# Side-chain replacements in a nanobody against ribosomal protein bL21

The target was large ribosomal subunit protein bL21 from Similichlamydia, possibly a single domain of it.

Target sequence: MDLAYAVARTGGKQYKFEPGHYVDVELLGAESGQTLELCDVLAIRENGGKLVLGSPFIPGAKVVVRVLGSVAGEKLIFFRYKRRKRCRRRLGHRQKYSRIEVLEIVRG

Starting nanobody, numbered sequentially along the chain: QVQLQESGGGLVQAGGSLRLSCAASGNTRYLILMGWYRQAPGKEREFVAAIDDDGNAAYADSVKGRFTISRDNAKNTVYLQMNSLKPEDTAVYYCASLGNGYWGQGTQVTVSS

All structures and outcomes here reflect a model's prediction of the interface rather than a laboratory measurement.

## Trial 1: glutamate in place of Asp54, asparagine in place of Ala58

In the binder's CDR2, Asp54 formed a salt bridge with target Lys16, and Ala58 lay against target Leu51 and Leu53. The pair of replacements was predicted to strengthen binding, and the variant became the incumbent.

Glu54 kept the salt bridge and also reached target Tyr5. Asn58 stayed against Leu53 and hydrogen-bonded to the Leu51 backbone. Either may have helped, since both added a contact while preserving an existing one.

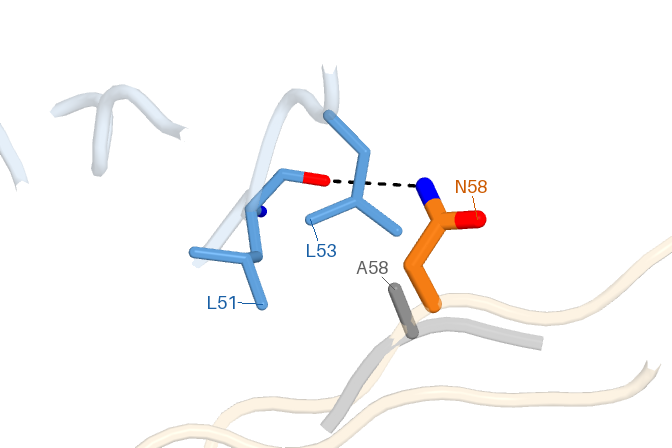
Asparagine in place of Ala58 beside target Leu51 and Leu53, with the old side chain gray, the new one orange and target residues blue. Throughout, dashed lines are the polar contacts of just the one model drawn; a bond that most other predictions lack is treated as absent in the text.

## Trial 2: tyrosine in place of both Arg29 and Asn56

Arg29 in CDR1 had no lasting target contact, while Asn56 in CDR2 hydrogen-bonded to target Tyr5 and Arg45 and touched Leu51. This combination was predicted to be beneficial, and both tyrosines were carried forward.

Tyr29 likewise found no steady partner. Tyr56 gave up the hydrogen bonds and rested against target Arg45 and Gly49. Aromatic rings often lie well along arginine side chains, a plausible source of the gain, though neither replacement was tested alone.

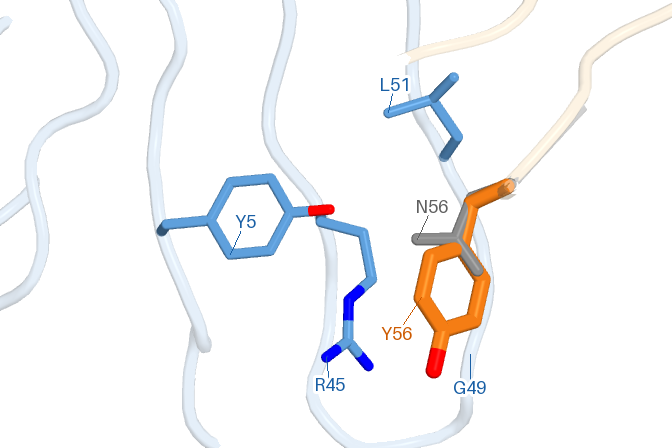
Tyrosine in place of Asn56, with target Tyr5, Arg45, Gly49 and Leu51.

## Trial 3: phenylalanine in place of Glu54

The binder's Glu54 touched target Tyr5 and paired with the charge of Lys16. Its replacement was predicted to be severely damaging.

Phe54 still contacted both residues but could form no salt bridge. Covering the same neighbors was apparently a poor substitute for matching the lysine's charge.

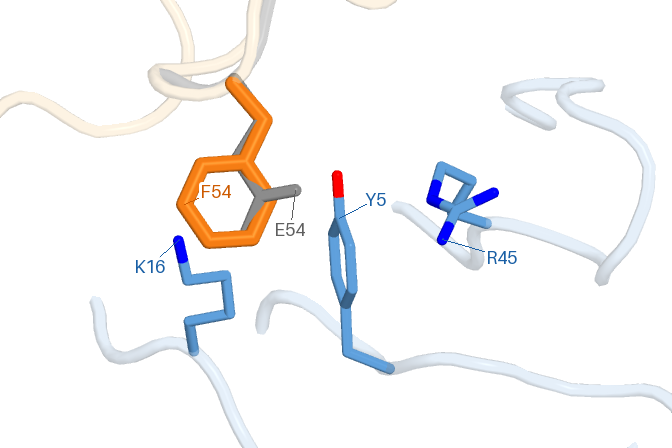
Phenylalanine in place of Glu54, with target Tyr5, Lys16 and Arg45.

## Trial 4: serine in place of Asp52, tyrosine in place of Asn100

Asp52 in CDR2 hydrogen-bonded to target Tyr5 and contacted Leu51, and Asn100 in CDR3 sat against target Gln14. Together the replacements were predicted to weaken binding greatly.

Ser52 only grazed the aspartate's partners, and the binder's Glu54 took up a hydrogen bond to Tyr5. Tyr100 spread over target Arg9, Gly12 and Lys13, bonding to the Lys13 backbone. Either the lost aspartate or the bulky ring may have outweighed these additions.

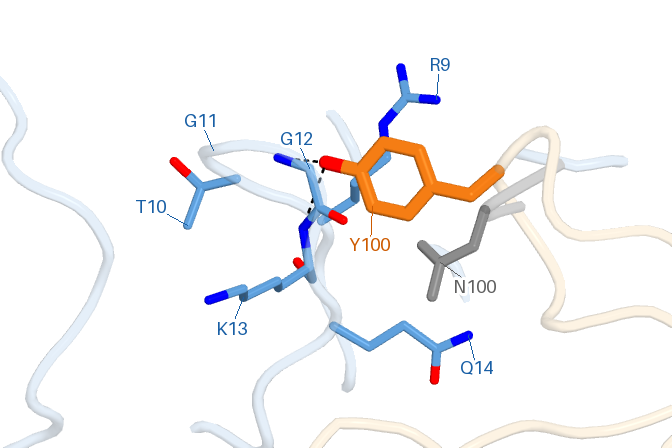
Tyrosine in place of Asn100, with the target stretch from Arg9 to Gln14.

## Trial 5: proline in place of Glu54, tyrosine in place of Leu98

Glu54 contacted target Tyr5 and Lys16, while Leu98 in CDR3 made a backbone hydrogen bond to target Gln14. The variant was predicted to be strongly deleterious.

Tyr98 kept that bond and reached target Leu42, Leu53, Gly54 and Pro56, while the binder's Leu33 shifted away from target Val7 and Ala43. Pro54 hardly met the target. Losing the Lys16 salt bridge was a likely cost, as with phenylalanine.

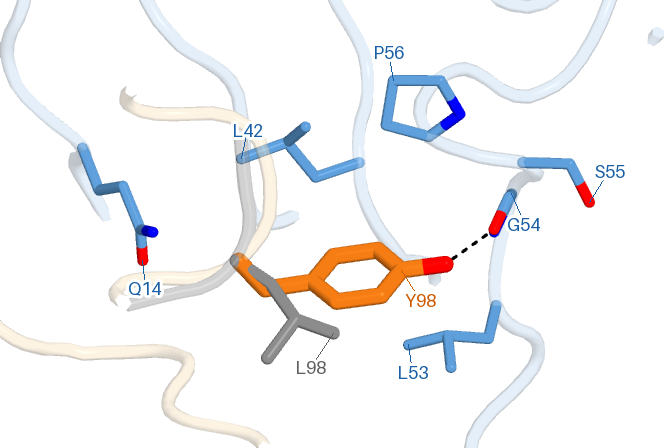
Tyrosine in place of Leu98, with target Gln14, Leu42 and Leu53 through Pro56.

## Trial 6: alanine in place of Leu33, methionine in place of Leu98

Leu33 in CDR1 nestled against target Val7, Leu42 and Ala43, and both leucines bonded to target Gln14 through their backbones. The prediction was for much weaker binding.

The model could not place this variant reliably, so its contacts were unknown. Alanine may have left the hydrophobic patch underfilled, although methionine could have contributed.

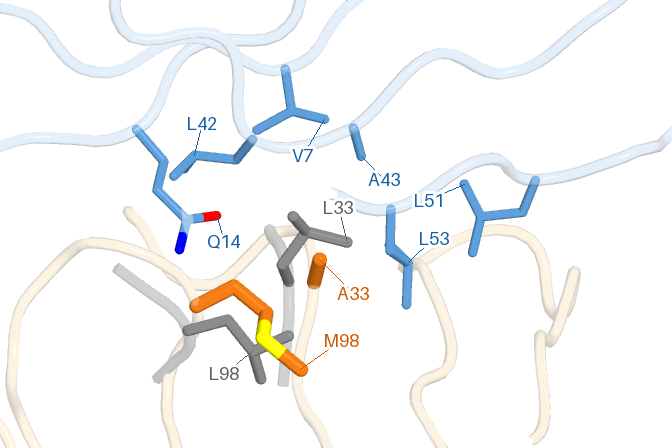
Alanine in place of Leu33 and methionine in place of Leu98, with target residues including Val7, Gln14, Leu42 and Ala43.

## Trial 7: arginine in place of Glu54

This replacement reversed the binder's charge opposite target Lys16, beside Tyr5. It was predicted to be deleterious.

Arg54 touched both residues and brought a positive charge close to the lysine, but also formed a salt bridge with target Glu18. That partial compensation may explain why the loss was smaller than with phenylalanine.

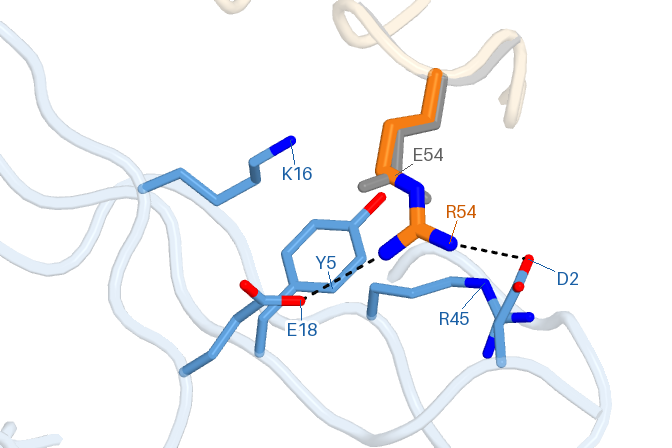
Arginine in place of Glu54, with target Asp2, Tyr5, Lys16, Glu18 and Arg45.

## Trial 8: aspartate in place of Asn27, threonine in place of Tyr56

Asn27 in CDR1 made no consistent contact, whereas Tyr56 covered target Arg45 and Gly49. The two replacements were predicted to weaken binding.

Asp27 just brushed target Lys13. Thr56 hydrogen-bonded to Arg45 and touched Leu51, much as the original asparagine had. The result suggested that a ring suited this site better than a small polar group, though the aspartate's share was unresolved.

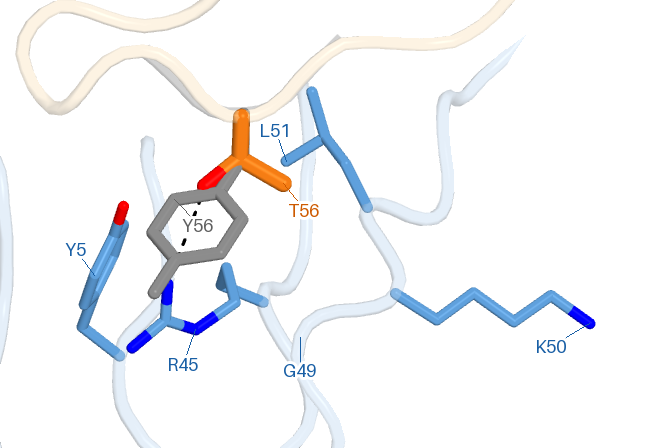
Threonine in place of Tyr56, with target Tyr5, Arg45, Gly49, Lys50 and Leu51.

## Trial 9: glutamate in place of Asp53, tyrosine in place of Asn100

Asp53 in CDR2 formed its own salt bridge with target Lys16, and Asn100 touched target Gln14. A large loss of binding was predicted.

Glu53 scarcely reached the lysine despite keeping its charge, so side-chain length probably mattered. Tyr100 bonded to the backbone of target Gly12 and Gln14, and the binder's Tyr29 took over contact with target Lys13 from Tyr30. Tyr100 had again accompanied a loss, but was never tested alone.

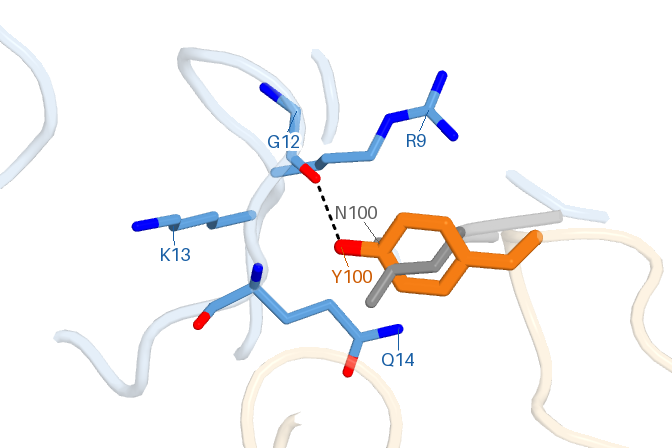
Tyrosine in place of Asn100, with target Arg9, Gly12, Lys13 and Gln14.

## Trial 10: aspartate in place of Leu33, arginine in place of Tyr56

Leu33 occupied the target's Val7, Leu42 and Ala43 patch, and Tyr56 lay along target Arg45. Introducing these charges was predicted to be highly damaging.

No dependable binding arrangement emerged. Aspartate would be costly to bury among hydrophobic groups, and arginine could repel Arg45, so either might have been responsible.

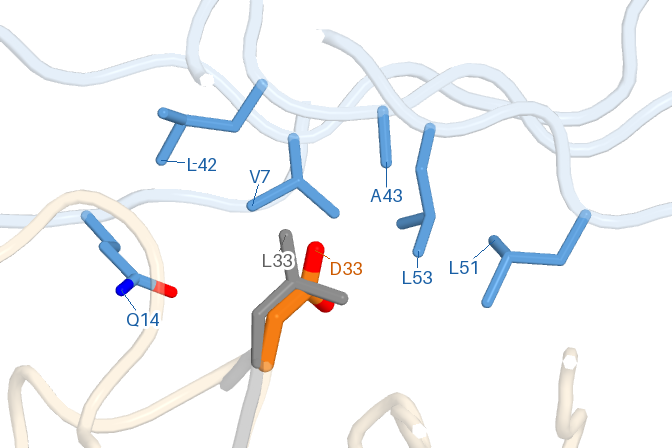
Aspartate in place of Leu33, overlaid on the earlier design's pose, with target residues including Val7, Leu42 and Ala43.

## Trial 11: phenylalanine in place of Leu33, histidine in place of Asn100

Rings were substituted for the leucine on the target's hydrophobic patch and the asparagine beside target Gln14. They were predicted to weaken binding sharply.

The complex was too uncertain for contacts to be assigned. Phenylalanine is hydrophobic but may have been the wrong shape, and histidine may have crowded its own site.

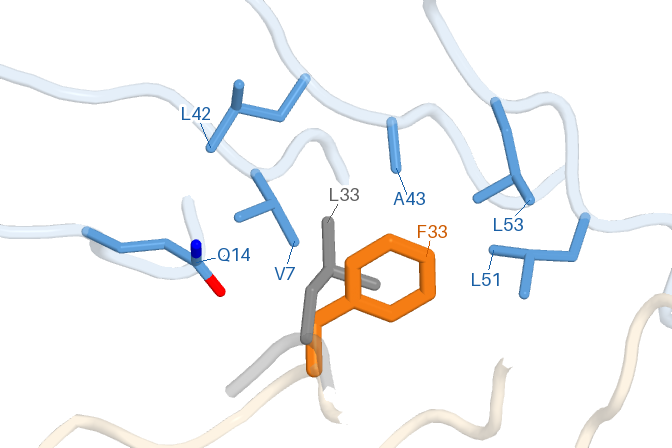
Phenylalanine in place of Leu33, with target Val7, Gln14, Leu42, Ala43, Leu51 and Leu53.

## Trial 12: lysine in place of Asp52, leucine in place of Gly99

Asp52 hydrogen-bonded to target Tyr5, and the backbone of Gly99 in CDR3 bonded to target Arg9. This pairing was predicted to be very deleterious.

The model settled on no trustworthy pose. Lysine would add positive charge near an already basic surface, while leucine might prevent a backbone shape that glycine allowed.

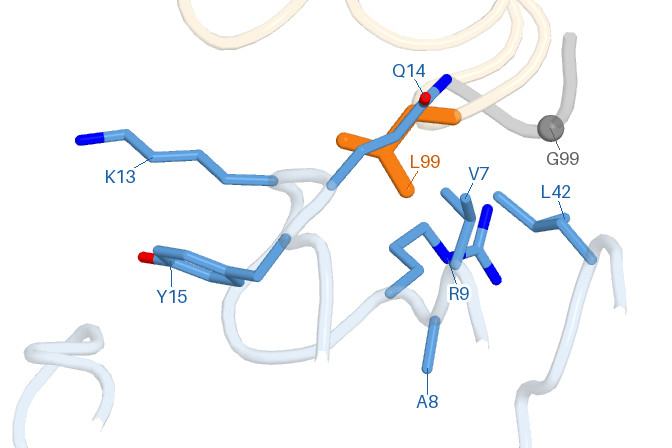
Leucine in place of Gly99, overlaid on the earlier design's pose, with target residues including Val7, Arg9 and Gln14.

## Trial 13: threonine in place of Asn100

The binder's Asn100 rested against target Gln14. Replacing it alone was predicted to be advantageous, and this variant became the incumbent.

Thr100 touched the same glutamine. Elsewhere, the binder's Leu33 moved from target Val7 toward Leu53, and Asp52 lost contact with target Leu51. These contacts did not clearly explain the gain, though a compact, branched side chain may have steadied the loop.

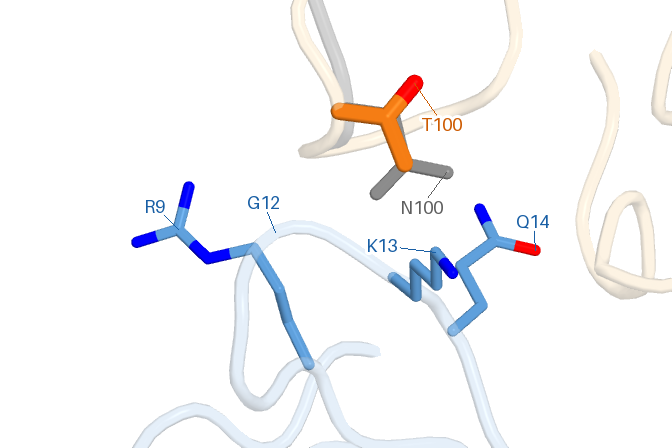
Threonine in place of Asn100, with target Arg9, Gly12, Lys13 and Gln14.

## Trial 14: isoleucine in place of Leu33, asparagine in place of Gly99

Leu33 now contacted target Leu42 and Leu53, and its backbone bonded to Gln14. Gly99 held target Arg9 through its backbone. Binding was predicted to weaken substantially.

Ile33 shifted to Leu51 and Leu53, and Asn99 made only glancing contacts. Both backbone bonds disappeared, as did the one from binder Ile32 to Gln14, and Tyr30 left target Lys13 and Tyr15. New salt bridges from Asp52 and Glu54 to target Arg45 apparently could not offset this slippage.

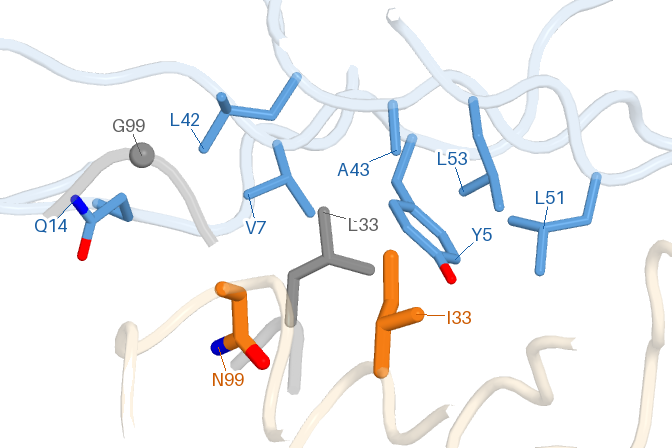
Isoleucine in place of Leu33 and asparagine in place of Gly99, with target residues including Gln14, Leu42, Leu51 and Leu53.

## Trial 15: isoleucine in place of Leu98, valine in place of Thr100

Both CDR3 residues met target Gln14, and Leu98 also touched target Leu53. The replacements were predicted to be neutral, so the incumbent stayed.

Ile98 kept the backbone bond but lost Leu53, and the binder's Ser97 lost its hydrogen bond to Gln14. Val100 added contact with target Arg9 and Lys13. Valine resembles threonine in shape, which suggested that shape mattered more here than the hydroxyl.

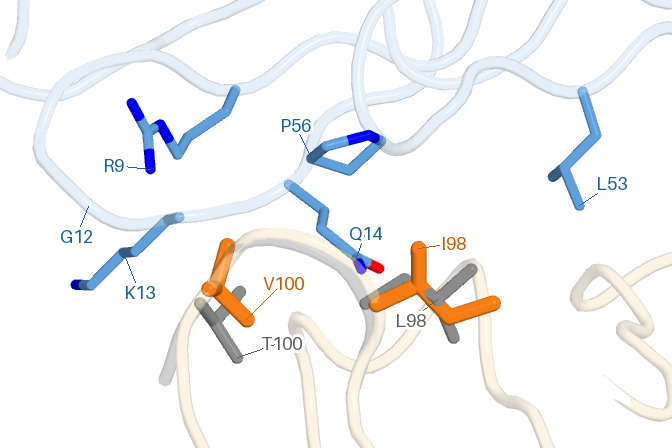
Valine in place of Thr100 and isoleucine in place of Leu98, with target residues including Arg9, Lys13, Gln14 and Leu53.

## Trial 16: glutamine in place of Leu33, isoleucine in place of Asn58

Leu33 lay against target Leu42 and Leu53, while Asn58 touched Leu53 and bonded to the target's Leu51 backbone. The pair was predicted to be seriously damaging.

No convincing complex was obtained. Glutamine would put a polar amide on hydrophobic surface, and isoleucine's side chain cannot hydrogen-bond, so both plausibly hurt.

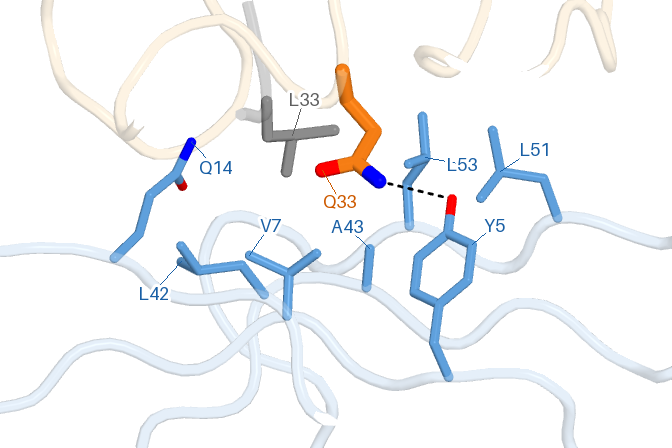
Glutamine in place of Leu33, with target residues including Val7, Gln14, Leu42 and Leu53.

## Trial 17: phenylalanine in place of both Tyr30 and Tyr56

Tyr30 in CDR1 leaned on target Lys13 and Tyr15, and Tyr56 on target Arg45 and Gly49. Removing both hydroxyls was predicted to be tolerated, without displacing the incumbent.

Each phenylalanine kept the same partners, implying that the rings did the useful work.

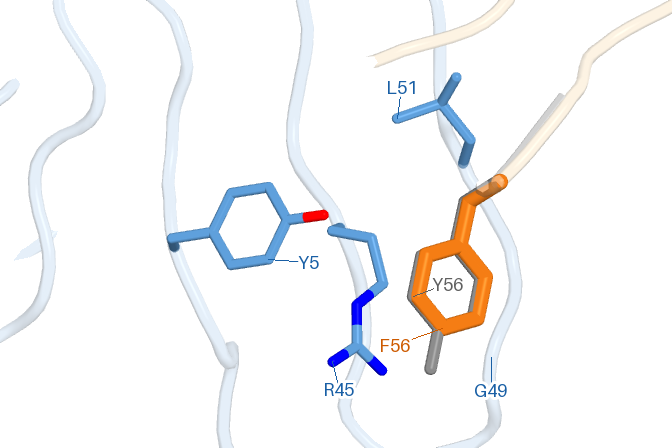
Phenylalanine in place of Tyr56, with target Tyr5, Arg45, Gly49 and Leu51.

## Trial 18: glycine in place of Ser97, leucine in place of Gly99

In CDR3, Ser97 hydrogen-bonded to target Gln14 and Gly99 to target Arg9. These replacements were predicted to weaken binding severely.

Both bonds vanished. Gly97 made little contact, and Leu99 lay against target Leu42, Pro56 and Phe57. The loop had probably rearranged, and its new hydrophobic contacts seemed insufficient compensation.

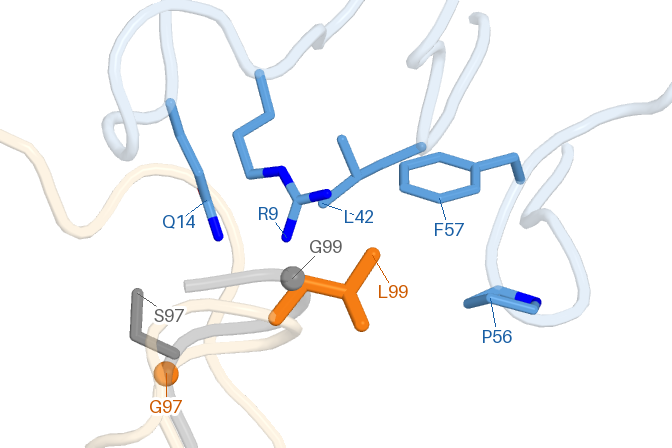
Leucine in place of Gly99 and glycine in place of Ser97, with target Arg9, Gln14, Leu42, Pro56 and Phe57.

## Trial 19: phenylalanine in place of Tyr30, glutamine in place of Leu31

Tyr30 contacted target Lys13 and Tyr15, while its CDR1 neighbor Leu31 only skimmed target Gln14. The variant was predicted to be neutral and was not kept.

Gln31 remained peripheral, and the binder's Ser97 lost its bond to Gln14. Phe30 made no steady contact this time, but the binder's Tyr29 reached Lys13, perhaps standing in for it.

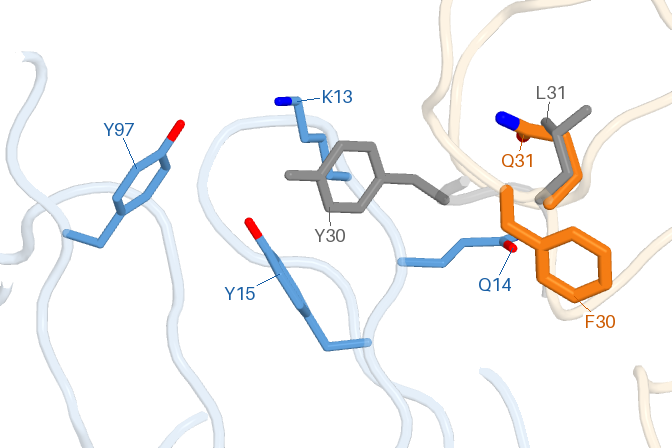
Phenylalanine in place of Tyr30 and glutamine in place of Leu31, with target Lys13, Gln14, Tyr15 and Tyr97.

## The resulting design

The best design came from trial 13 and carried Tyr29, Glu54, Tyr56, Asn58 and Thr100. It was predicted to bind far more strongly than the starting nanobody, and its interface was modelled with confidence.

Final sequence: QVQLQESGGGLVQAGGSLRLSCAASGNTYYLILMGWYRQAPGKEREFVAAIDDEGYANYADSVKGRFTISRDNAKNTVYLQMNSLKPEDTAVYYCASLGTGYWGQGTQVTVSS

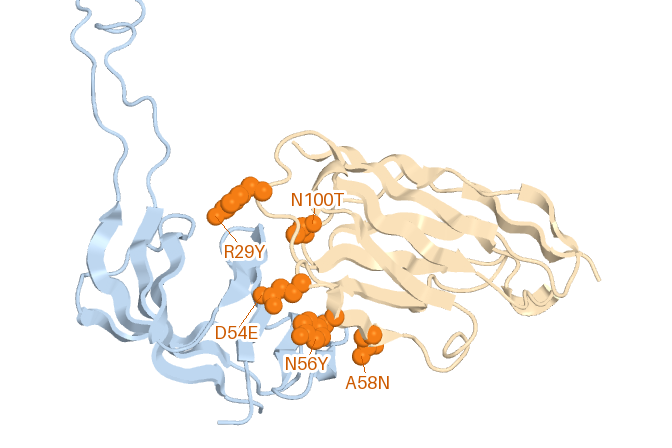
The whole final complex, with the target pale blue, the binder pale orange and side chains that differ from the start as orange spheres.

## What this target wanted from a binder

The predictions favored an acidic CDR2, with Asp53 and Glu54 facing target Lys16 and Asp52 bonding to target Tyr5. They also favored an aromatic ring at binder position 56 against target Arg45, and Asn58 beside the target's Leu51 backbone.

Binder Ile32 and Leu33 covered the target's strands and, with Leu98, made backbone bonds to target Gln14, while framework Phe47 and CDR2 Ala50 helped cover target Leu53. Every variant lacking Leu33 or Gly99 fared much worse, though each carried a second replacement. A compact, branched residue suited position 100, and the tyrosine hydroxyls at 30 and 56 appeared dispensable.

The predictions argued against removing or reversing the CDR2 charges, changing the size or polarity of residue 33, and adding bulk at 99 or 100. Extra contacts did not appear to make up for a lost salt bridge to Lys16 or a displaced backbone.